# Shaping a minibinder against RecX

The surface this binder covers on RecX, a regulatory protein from Micrococcales, is built from helices and their connecting loops. Leucines, a proline and a methionine offer nonpolar contacts, with arginines and glutamates nearby.

Target sequence: MAPAPPPSLAEQEEHARELALRILTAAPKSRAQLAQRLAAKGVDESITERLLDRFEQVGLLDDGELAAMIVRTRFAEKKQSRRAIAQELNRKGISGPVAEAALDQLDDEDESQAALELARGRLRRTAGLSPEVRIRRALGALGRKGYSPGIAMTSIRAALAEEGDDADREWDV

Starting 64-residue minibinder: MSEKEKIIEKLIEVIVQAREKIQKYEKQIEKGDGPENYDEEIYRIKFQIRIALYKIEKLEKALK

Backbone model:
């Protein structure tokens, strides 16, 4: 009894395409992410590379566009630092010139303002605690968003100064 | 109507509904009503349109 013949190249390519479209329908992926997913499903590397080249040609893969969207949304929605966003891009298989081009949309002033807003929010939630505890918790919060200790401390000092000005005005009333 | 033609009609309806949803989100953003997560949602919907168009093209070629 002969075993069933193995799938033809055409059958393998059609299966890979159907699988890739299912993956992309669930969420946009980087080229590297899609390649990894197809490899995990046993798709041959040469079939994968031809499919991914075709998907790039027709716009179903565009690492630059995906990176730009991630940078924009992580900064605007989560106030993540440039460094934290770069780490996410890297985990998603986007690095080098593509990642750099996407991160260039971030302005140093916008990043400093986002850090200040985070510091304000954290300090409001810790009103009434000792200054040392408030600063330590705010440093932790900004650190988790990827801000350097220097940027974080500058932002915290500025936010505390604002509280002092507000408190002085409140007492004067 | 063939099975492929039925699938194409469903894909066209998906595209129409997706474009209407994008227009609704874009109006909300102009008014300042939506959270900033609409940008990522619009991106995802536009990407679904690209997938549907690719599938339609492939099915149309198979009907020849």
């Amino acid at each position: 009894m002969a075993p069933a013949p193995p799938p033809s190249l055409a059958e393998q390519e059609e299966h890979a395409r159907e699988l890739a479209l299912r993956i992309l329908t669930a969420a946009p992926k980087s080229r590297a992410q899609l390649a990894q997913r197809l490899a995990a499903k046993g798709v041959d590397e040469s079939i994968t590379e031809r499919l991914l080249d075709r998907f790039e040609q027709v716009g179903l893969l565009d690492d630059g566009e995906l990176a730009a969207m991630i940078v924009r949304t992580r900064f605007a929605e989560k106030k993540q630092s440039r460094r934290a966003i770069a780490q996410e891009l890297n985990r998603k298989g986007i690095s080098g010139p593509v990642a750099e081009a996407a991160l260039d949309q971030l302005d140093d002033e916008d990043e400093s303002q986002a850090a200040l807003e985070l510091a304000r929010g954290r300090l409001r939630r810790t009103a009434g605690l000792s200054p040392e505890v408030r600063i330590r918790r705010a440093l932790g919060a900004l650190g988790r968003k990827g801000y350097s200790p220097g940027i974080a401390m500058t932002s915290i000092r500025a936010a505390l100064a604002e509280e002092g000005d507000d408190a002085d005005r409140e007492w004067d009333v | 109507m063939s099975e492929k033609e039925k699938i194409i009609e469903k894909l066209i309806e998906v595209i129409v509904q997706a474009r209407e949803k994008i227009q609704k989100y874009e109006k909300q953003i102009e008014k300042g009503d939506g959270p900033e997560n609409y940008d990522e949602e619009i991106y995802r919907i536009k990407f679904q349109i690209r997938i549907a168009l690719y599938k339609i093209e492939k099915l149309e070629k198979a009907l020849k």

The binder lays its second helix across this surface. Its Y43, F47, I51 and Y54 meet the nonpolar residues, while its D39, E40 and R50 form salt bridges with target R72, R74 and E65, respectively.

Every structure and outcome here is computed rather than measured. Each trial modifies the reference, the best design so far, and is compared with it.

## Trial 1: E36S+Y43R+Y54R+K55L

These substitutions produce much weaker predicted binding, with no reliable pose. Binder Y43 had packed around target P28 and L66, and binder Y54 against L21, F55, V58 and L60. Arginine plausibly suits neither nonpolar site.

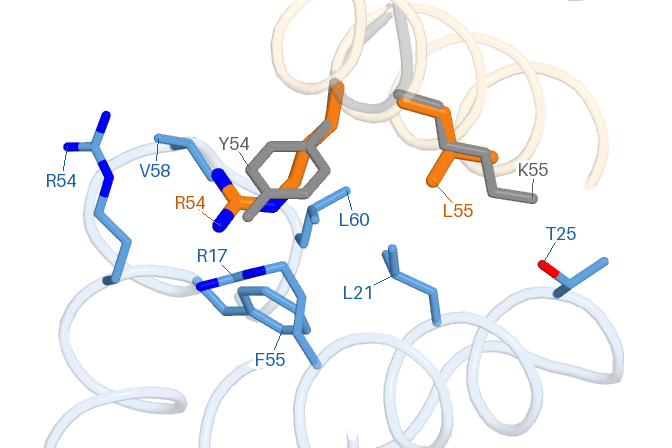
Y54R+K55L laid onto the reference pose near target L21, F55 and V58, with old side chains gray, new ones orange and target residues blue. Each close-up shows one of several predicted models, with close polar atoms joined by dashes; some don't hold up in repeat predictions, and the text doesn't count them.

## Trial 2: E36Y+Q48Y+R50S+K58M

The computed effect on binding is a reduction. Binder Y48 still touches target T25 but loses glutamine's hydrogen bond to its backbone. The short S50 gives up both the salt bridge to target E65 and a hydrogen bond to the G59 backbone. New packing of binder Y36 against target A76 apparently cannot compensate.

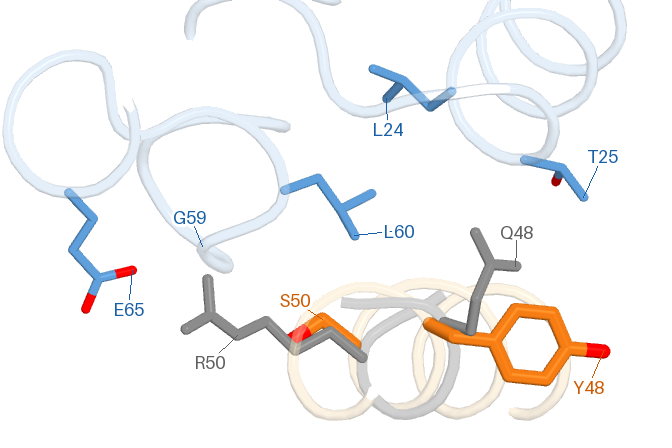
Q48Y+R50S beside target T25, G59 and E65.

## Trial 3: Y43F+I51V

This variant is predicted to bind more strongly and becomes the reference. Binder F43 keeps the tyrosine's contacts with target P28, E65, L66 and M69, and V51 still meets target L24. Binder F47 gains packing against target A27, and K55 a hydrogen bond to target T25. Shedding a hydroxyl and a methyl group may let the helix settle better, though neither substitution is tested alone here.

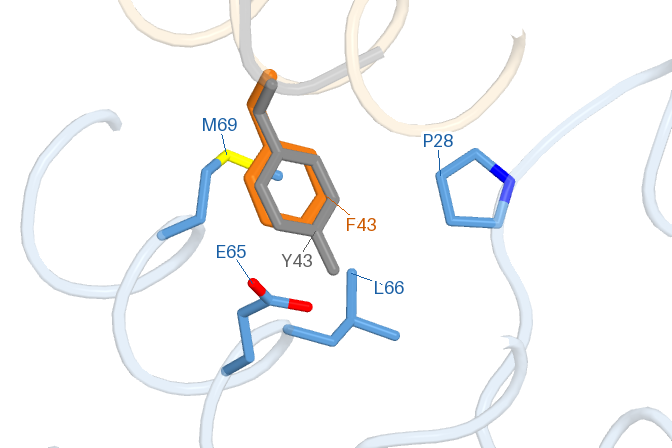
Y43F among target P28, E65, L66 and M69.

## Trial 4: I45N+F47H

What this pair produces is essentially unaltered predicted binding, so the reference stays. Binder position 45 makes no lasting contact either way. H47 keeps the ring's packing against target L24, A27 and P28, losing L60 but hydrogen-bonding to the L24 backbone. Elsewhere, the binder gains a hydrogen bond to target E77 and loses one to G59, so the changes may cancel.

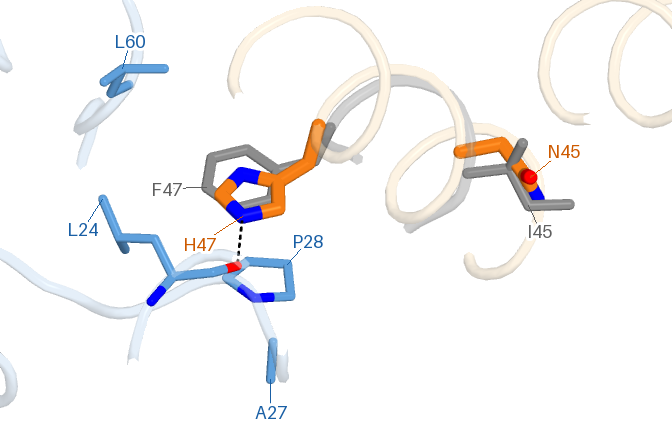
F47H+I45N with target L24, A27, P28 and L60.

## Trial 5: Q48K+R50I

Judged against the reference, the effect is a large drop in predicted binding, and the binder's placement becomes uncertain. Its Q48 had hydrogen-bonded to the backbone of target L24 and T25, which lysine may not reproduce. Isoleucine's side chain can supply neither of R50's polar links.

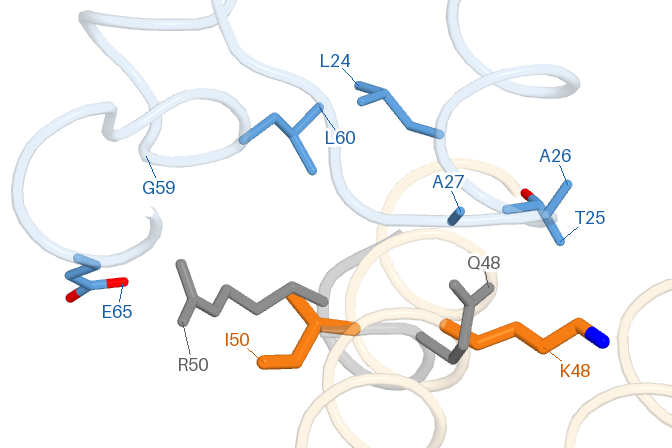
R50I+Q48K near target L24, T25, G59 and E65.

## Trial 6: R50Q+V51F

The variant is expected to bind far less strongly and has no dependable pose. Glutamine removes the charge facing target E65, while phenylalanine may be too bulky where valine rested against target L24.

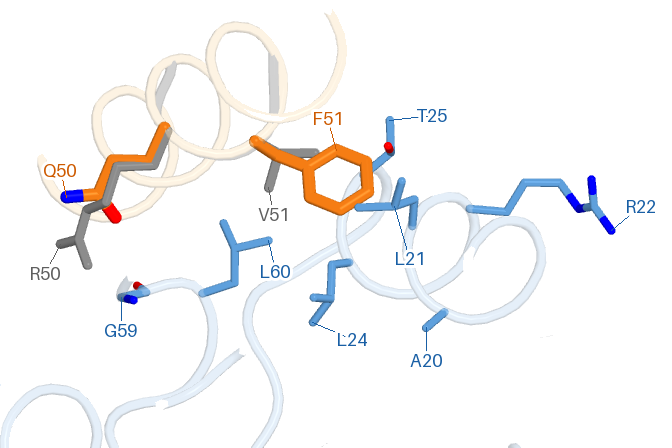
V51F+R50Q laid onto the reference pose near target L24, T25, G59 and L60.

## Trial 7: E36H+D39W+R50L+Y54V

This set yields much weaker modelled binding, without a trustworthy placement. It removes the charged partners of target R72 and E65 and shrinks the ring that covered target L21, F55, V58 and L60. Any of these losses could contribute.

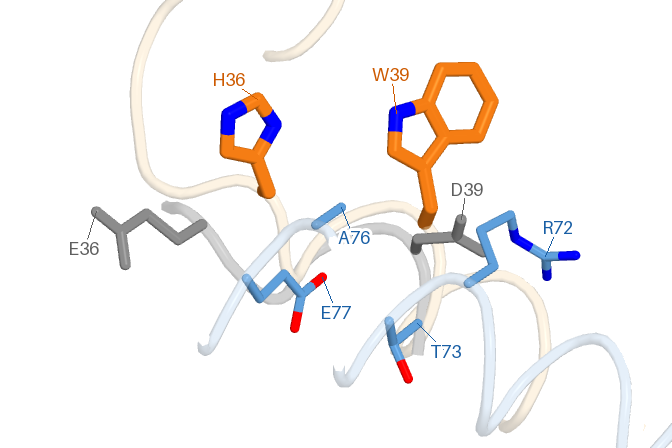
D39W+E36H laid onto the reference pose beside target R72, T73, A76 and E77.

## Trial 8: P35I+E36N+N37G+K58L

The predicted effect is an improvement in binding, and all four substitutions carry forward. The binder loop, which only grazed target E77, now packs N36 against A76 and E77 and hydrogen-bonds to E77 through the G37 backbone. Glycine's flexibility may permit that approach.

Farther along the helix, binder L58 packs against target R17, where lysine had put two positive charges close together. The loop, this relief of repulsion or both could explain the gain.

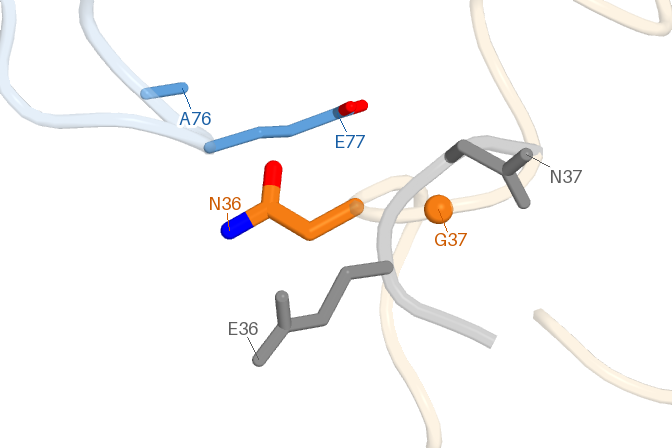
E36N+N37G beside target A76 and E77.

## Trial 9: I35Y+G37H+D39E+F43R

This variant is computed to bind far less strongly than the new reference. Binder R43 abandons the phenylalanine's packing and sits near the like charge of target R72. The pose shifts, and the salt bridges to target R72 and R74 disappear along with the hydrogen bond to E77.

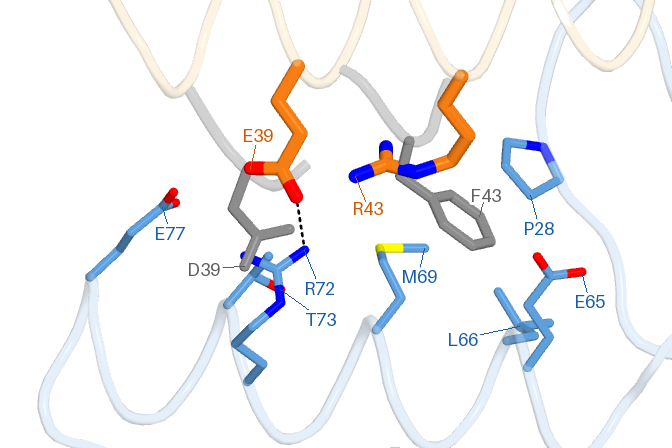
F43R+D39E with target P28, M69, R72 and T73.

## Trial 10: G34V+K55M

What these two produce is weaker predicted binding. Binder M55 still lies against target L21 but loses lysine's hydrogen bond to T25. Position 34 has no persistent target contact, yet valine there might strain the binder loop, whose N36 stops packing against target E77.

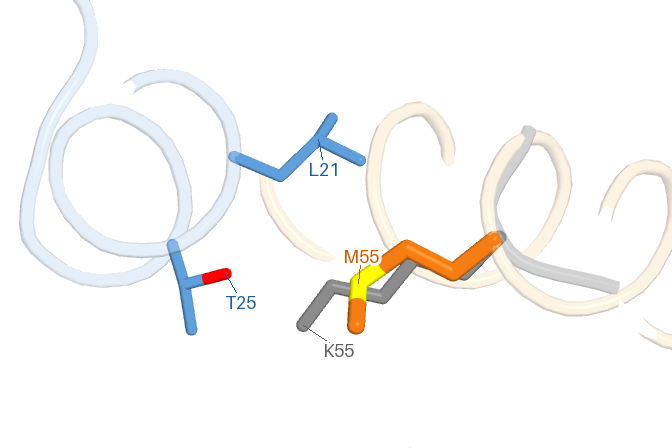
K55M beside target L21 and T25.

## Trial 11: E40D+F43H+R44Y+Y54F

The effect on modelled binding is a large reduction, leaving no reliable pose to interpret. Aspartate shortens the reach toward target R74, and histidine brings polarity beside target L66 and M69. Binder position 54 loses only a hydroxyl, but its share cannot be separated from these changes or R44Y.

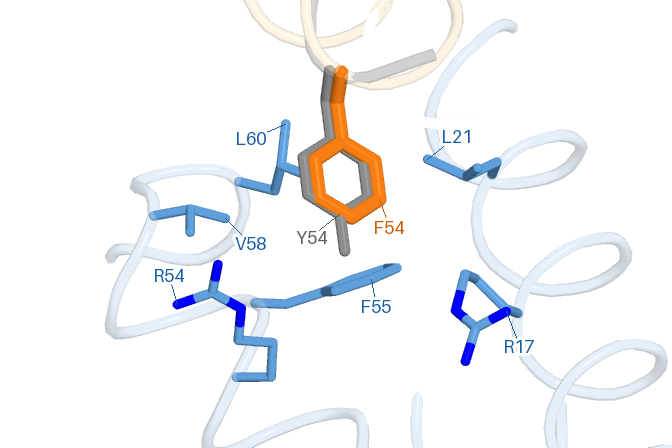
Y54F among target L21, F55, V58 and L60.

## Trial 12: G37A+D39P+R44Y+L58N

The variant is predicted to bind much less strongly. Binder A37 loses the backbone hydrogen bond to target E77, P39 loses the salt bridge to target R72, and N58 only brushes target R17. Y44 keeps contact with target P28, so the damage appears to lie at the ends of the interface.

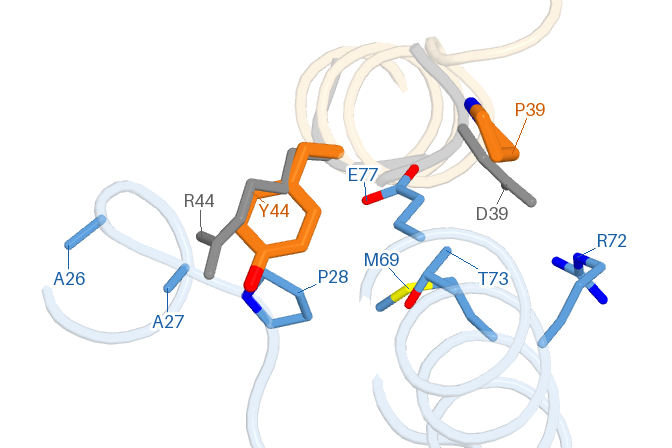
D39P+R44Y near target P28, R72 and T73.

## Trial 13: N36R+F43H+R50G+Y54K

Together these give far weaker predicted binding and no convincing pose. Glycine removes the side chain linking to target G59 and E65 and may loosen the binder helix. Lysine puts a charge where tyrosine covered a nonpolar patch.

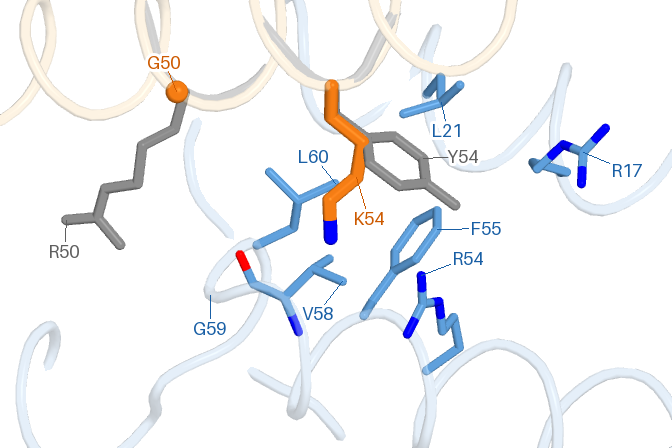
Y54K+R50G laid onto the reference pose near target L21, F55, G59 and L60.

## Trial 14: R44Y+F47M

Against the reference, the computed effect is reduced binding. Binder M47 retains target P28 and L60 but loses L24 and A27, suggesting that a flexible chain fills this site less well than a ring. Y44 picks up target A27, while binder D39 loses its packing against target R72.

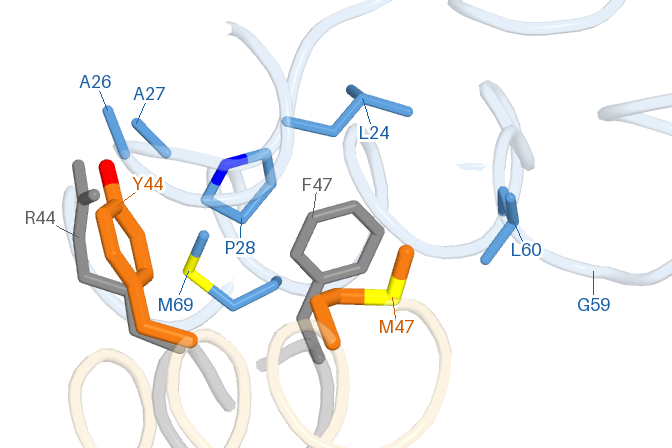
F47M+R44Y with target L24, A27, P28 and L60.

## Trial 15: F43Y+R50L

This variant is expected to bind less strongly. The restored binder Y43 touches the same residues as phenylalanine, whereas L50 loses both polar links and scarcely reaches target G59 and L60. The contacts point toward R50L, although the hydroxyl may also cost something.

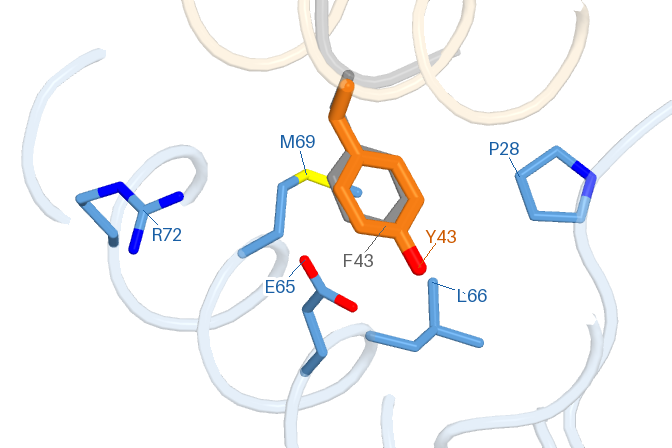
F43Y among target P28, E65, L66 and M69.

## Trial 16: F43Y+F47M

What this pairing produces is much weaker modelled binding. Binder Y43 again keeps its neighbours, but M47 now holds only target L60, and binder V51 trades target L24 for L21. The substitutions sit one helical turn apart and may jointly unsettle the central packing.

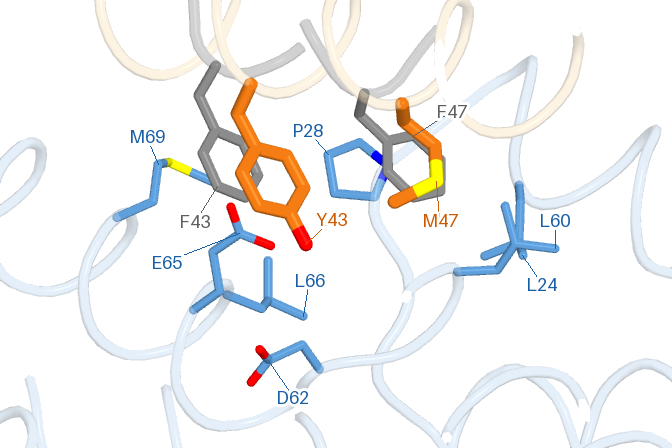
F43Y+F47M near target L24, P28, L60 and M69.

## Trial 17: N36Q+D39E+E40H+R50N

The predicted effect is a steep fall in binding. Binder E39 preserves the salt bridge to target R72, but H40 and N50 lose those to target R74 and E65, and the loop's hydrogen bond to target E77 goes too. A new bridge from binder E57 to target R54 seems insufficient to offset them.

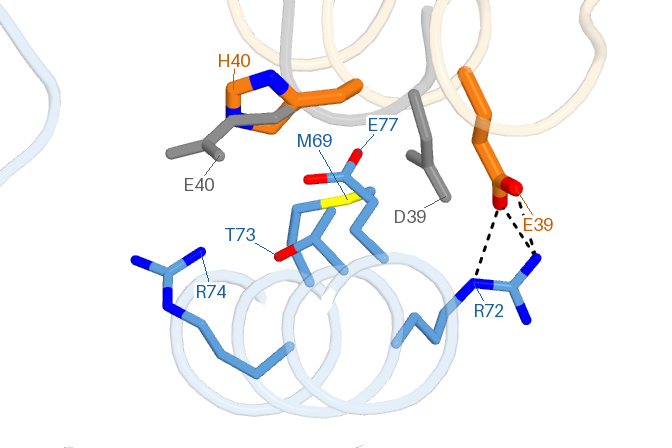
D39E+E40H beside target M69, R72, T73 and R74.

## Trial 18: Y38I+F47E+R50K+V51L

The variant is computed to bind less strongly. Binder K50 keeps both of arginine's polar links, and L51 touches target L24, T25 and L60. However, E47 loses most of the ring's packing and brings a negative charge near target E65, a likely cause. Binder K55 also lets go of target L21 and T25.

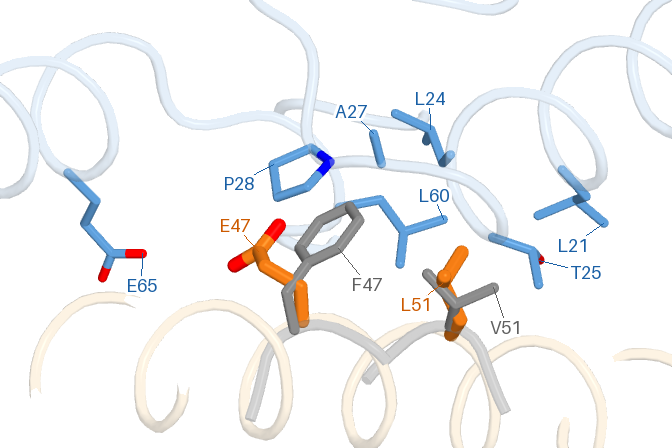
F47E+V51L with target L24, P28, L60 and E65.

## The resulting design

The best design comes from trial 8 and carries P35I+E36N+N37G+Y43F+I51V+K58L. It is predicted to bind far better than the start, with a confidently modelled interface.

Final sequence: MSEKEKIIEKLIEVIVQAREKIQKYEKQIEKGDGINGYDEEIFRIKFQIRVALYKIELLEKALK

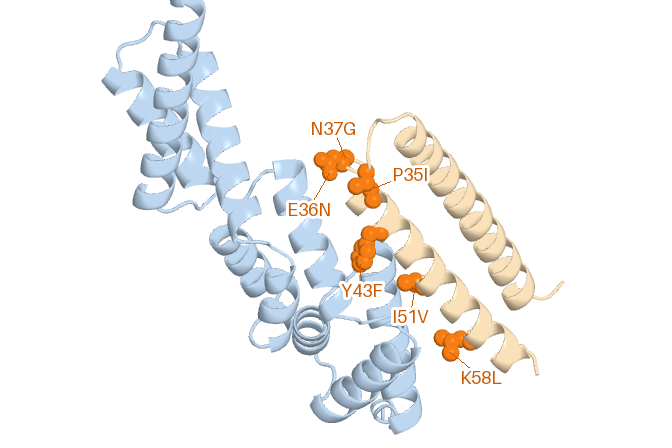
The whole final complex, with the target pale blue, the binder pale orange and side chains that differ from the start as orange spheres.

## What RecX wants from a binder

The predictions favor a nonpolar stripe along the binder helix: phenylalanine at 43 against target P28, L66 and M69, a ring at 47 over target L24, A27 and P28, compact valine at 51, and tyrosine at 54 against target L21, F55, V58 and L60. At binder position 47, histidine appears tolerated in place of phenylalanine.

Around that stripe, they favor acids at 39 and 40 for target R72 and R74, and a long positive side chain at 50 for target E65 and the G59 backbone. Hydrogen-bond donors at 48 and 55 engage target T25. At the ends, binder N36 and G37 fit against target E77, and uncharged L58 suits target R17.

Because substitutions come in groups, these preferences are inferences. The predictions disfavor variants that put charge on the stripe, replace the ring at 47 with methionine, or strip away the flanking salt bridges and hydrogen bonds.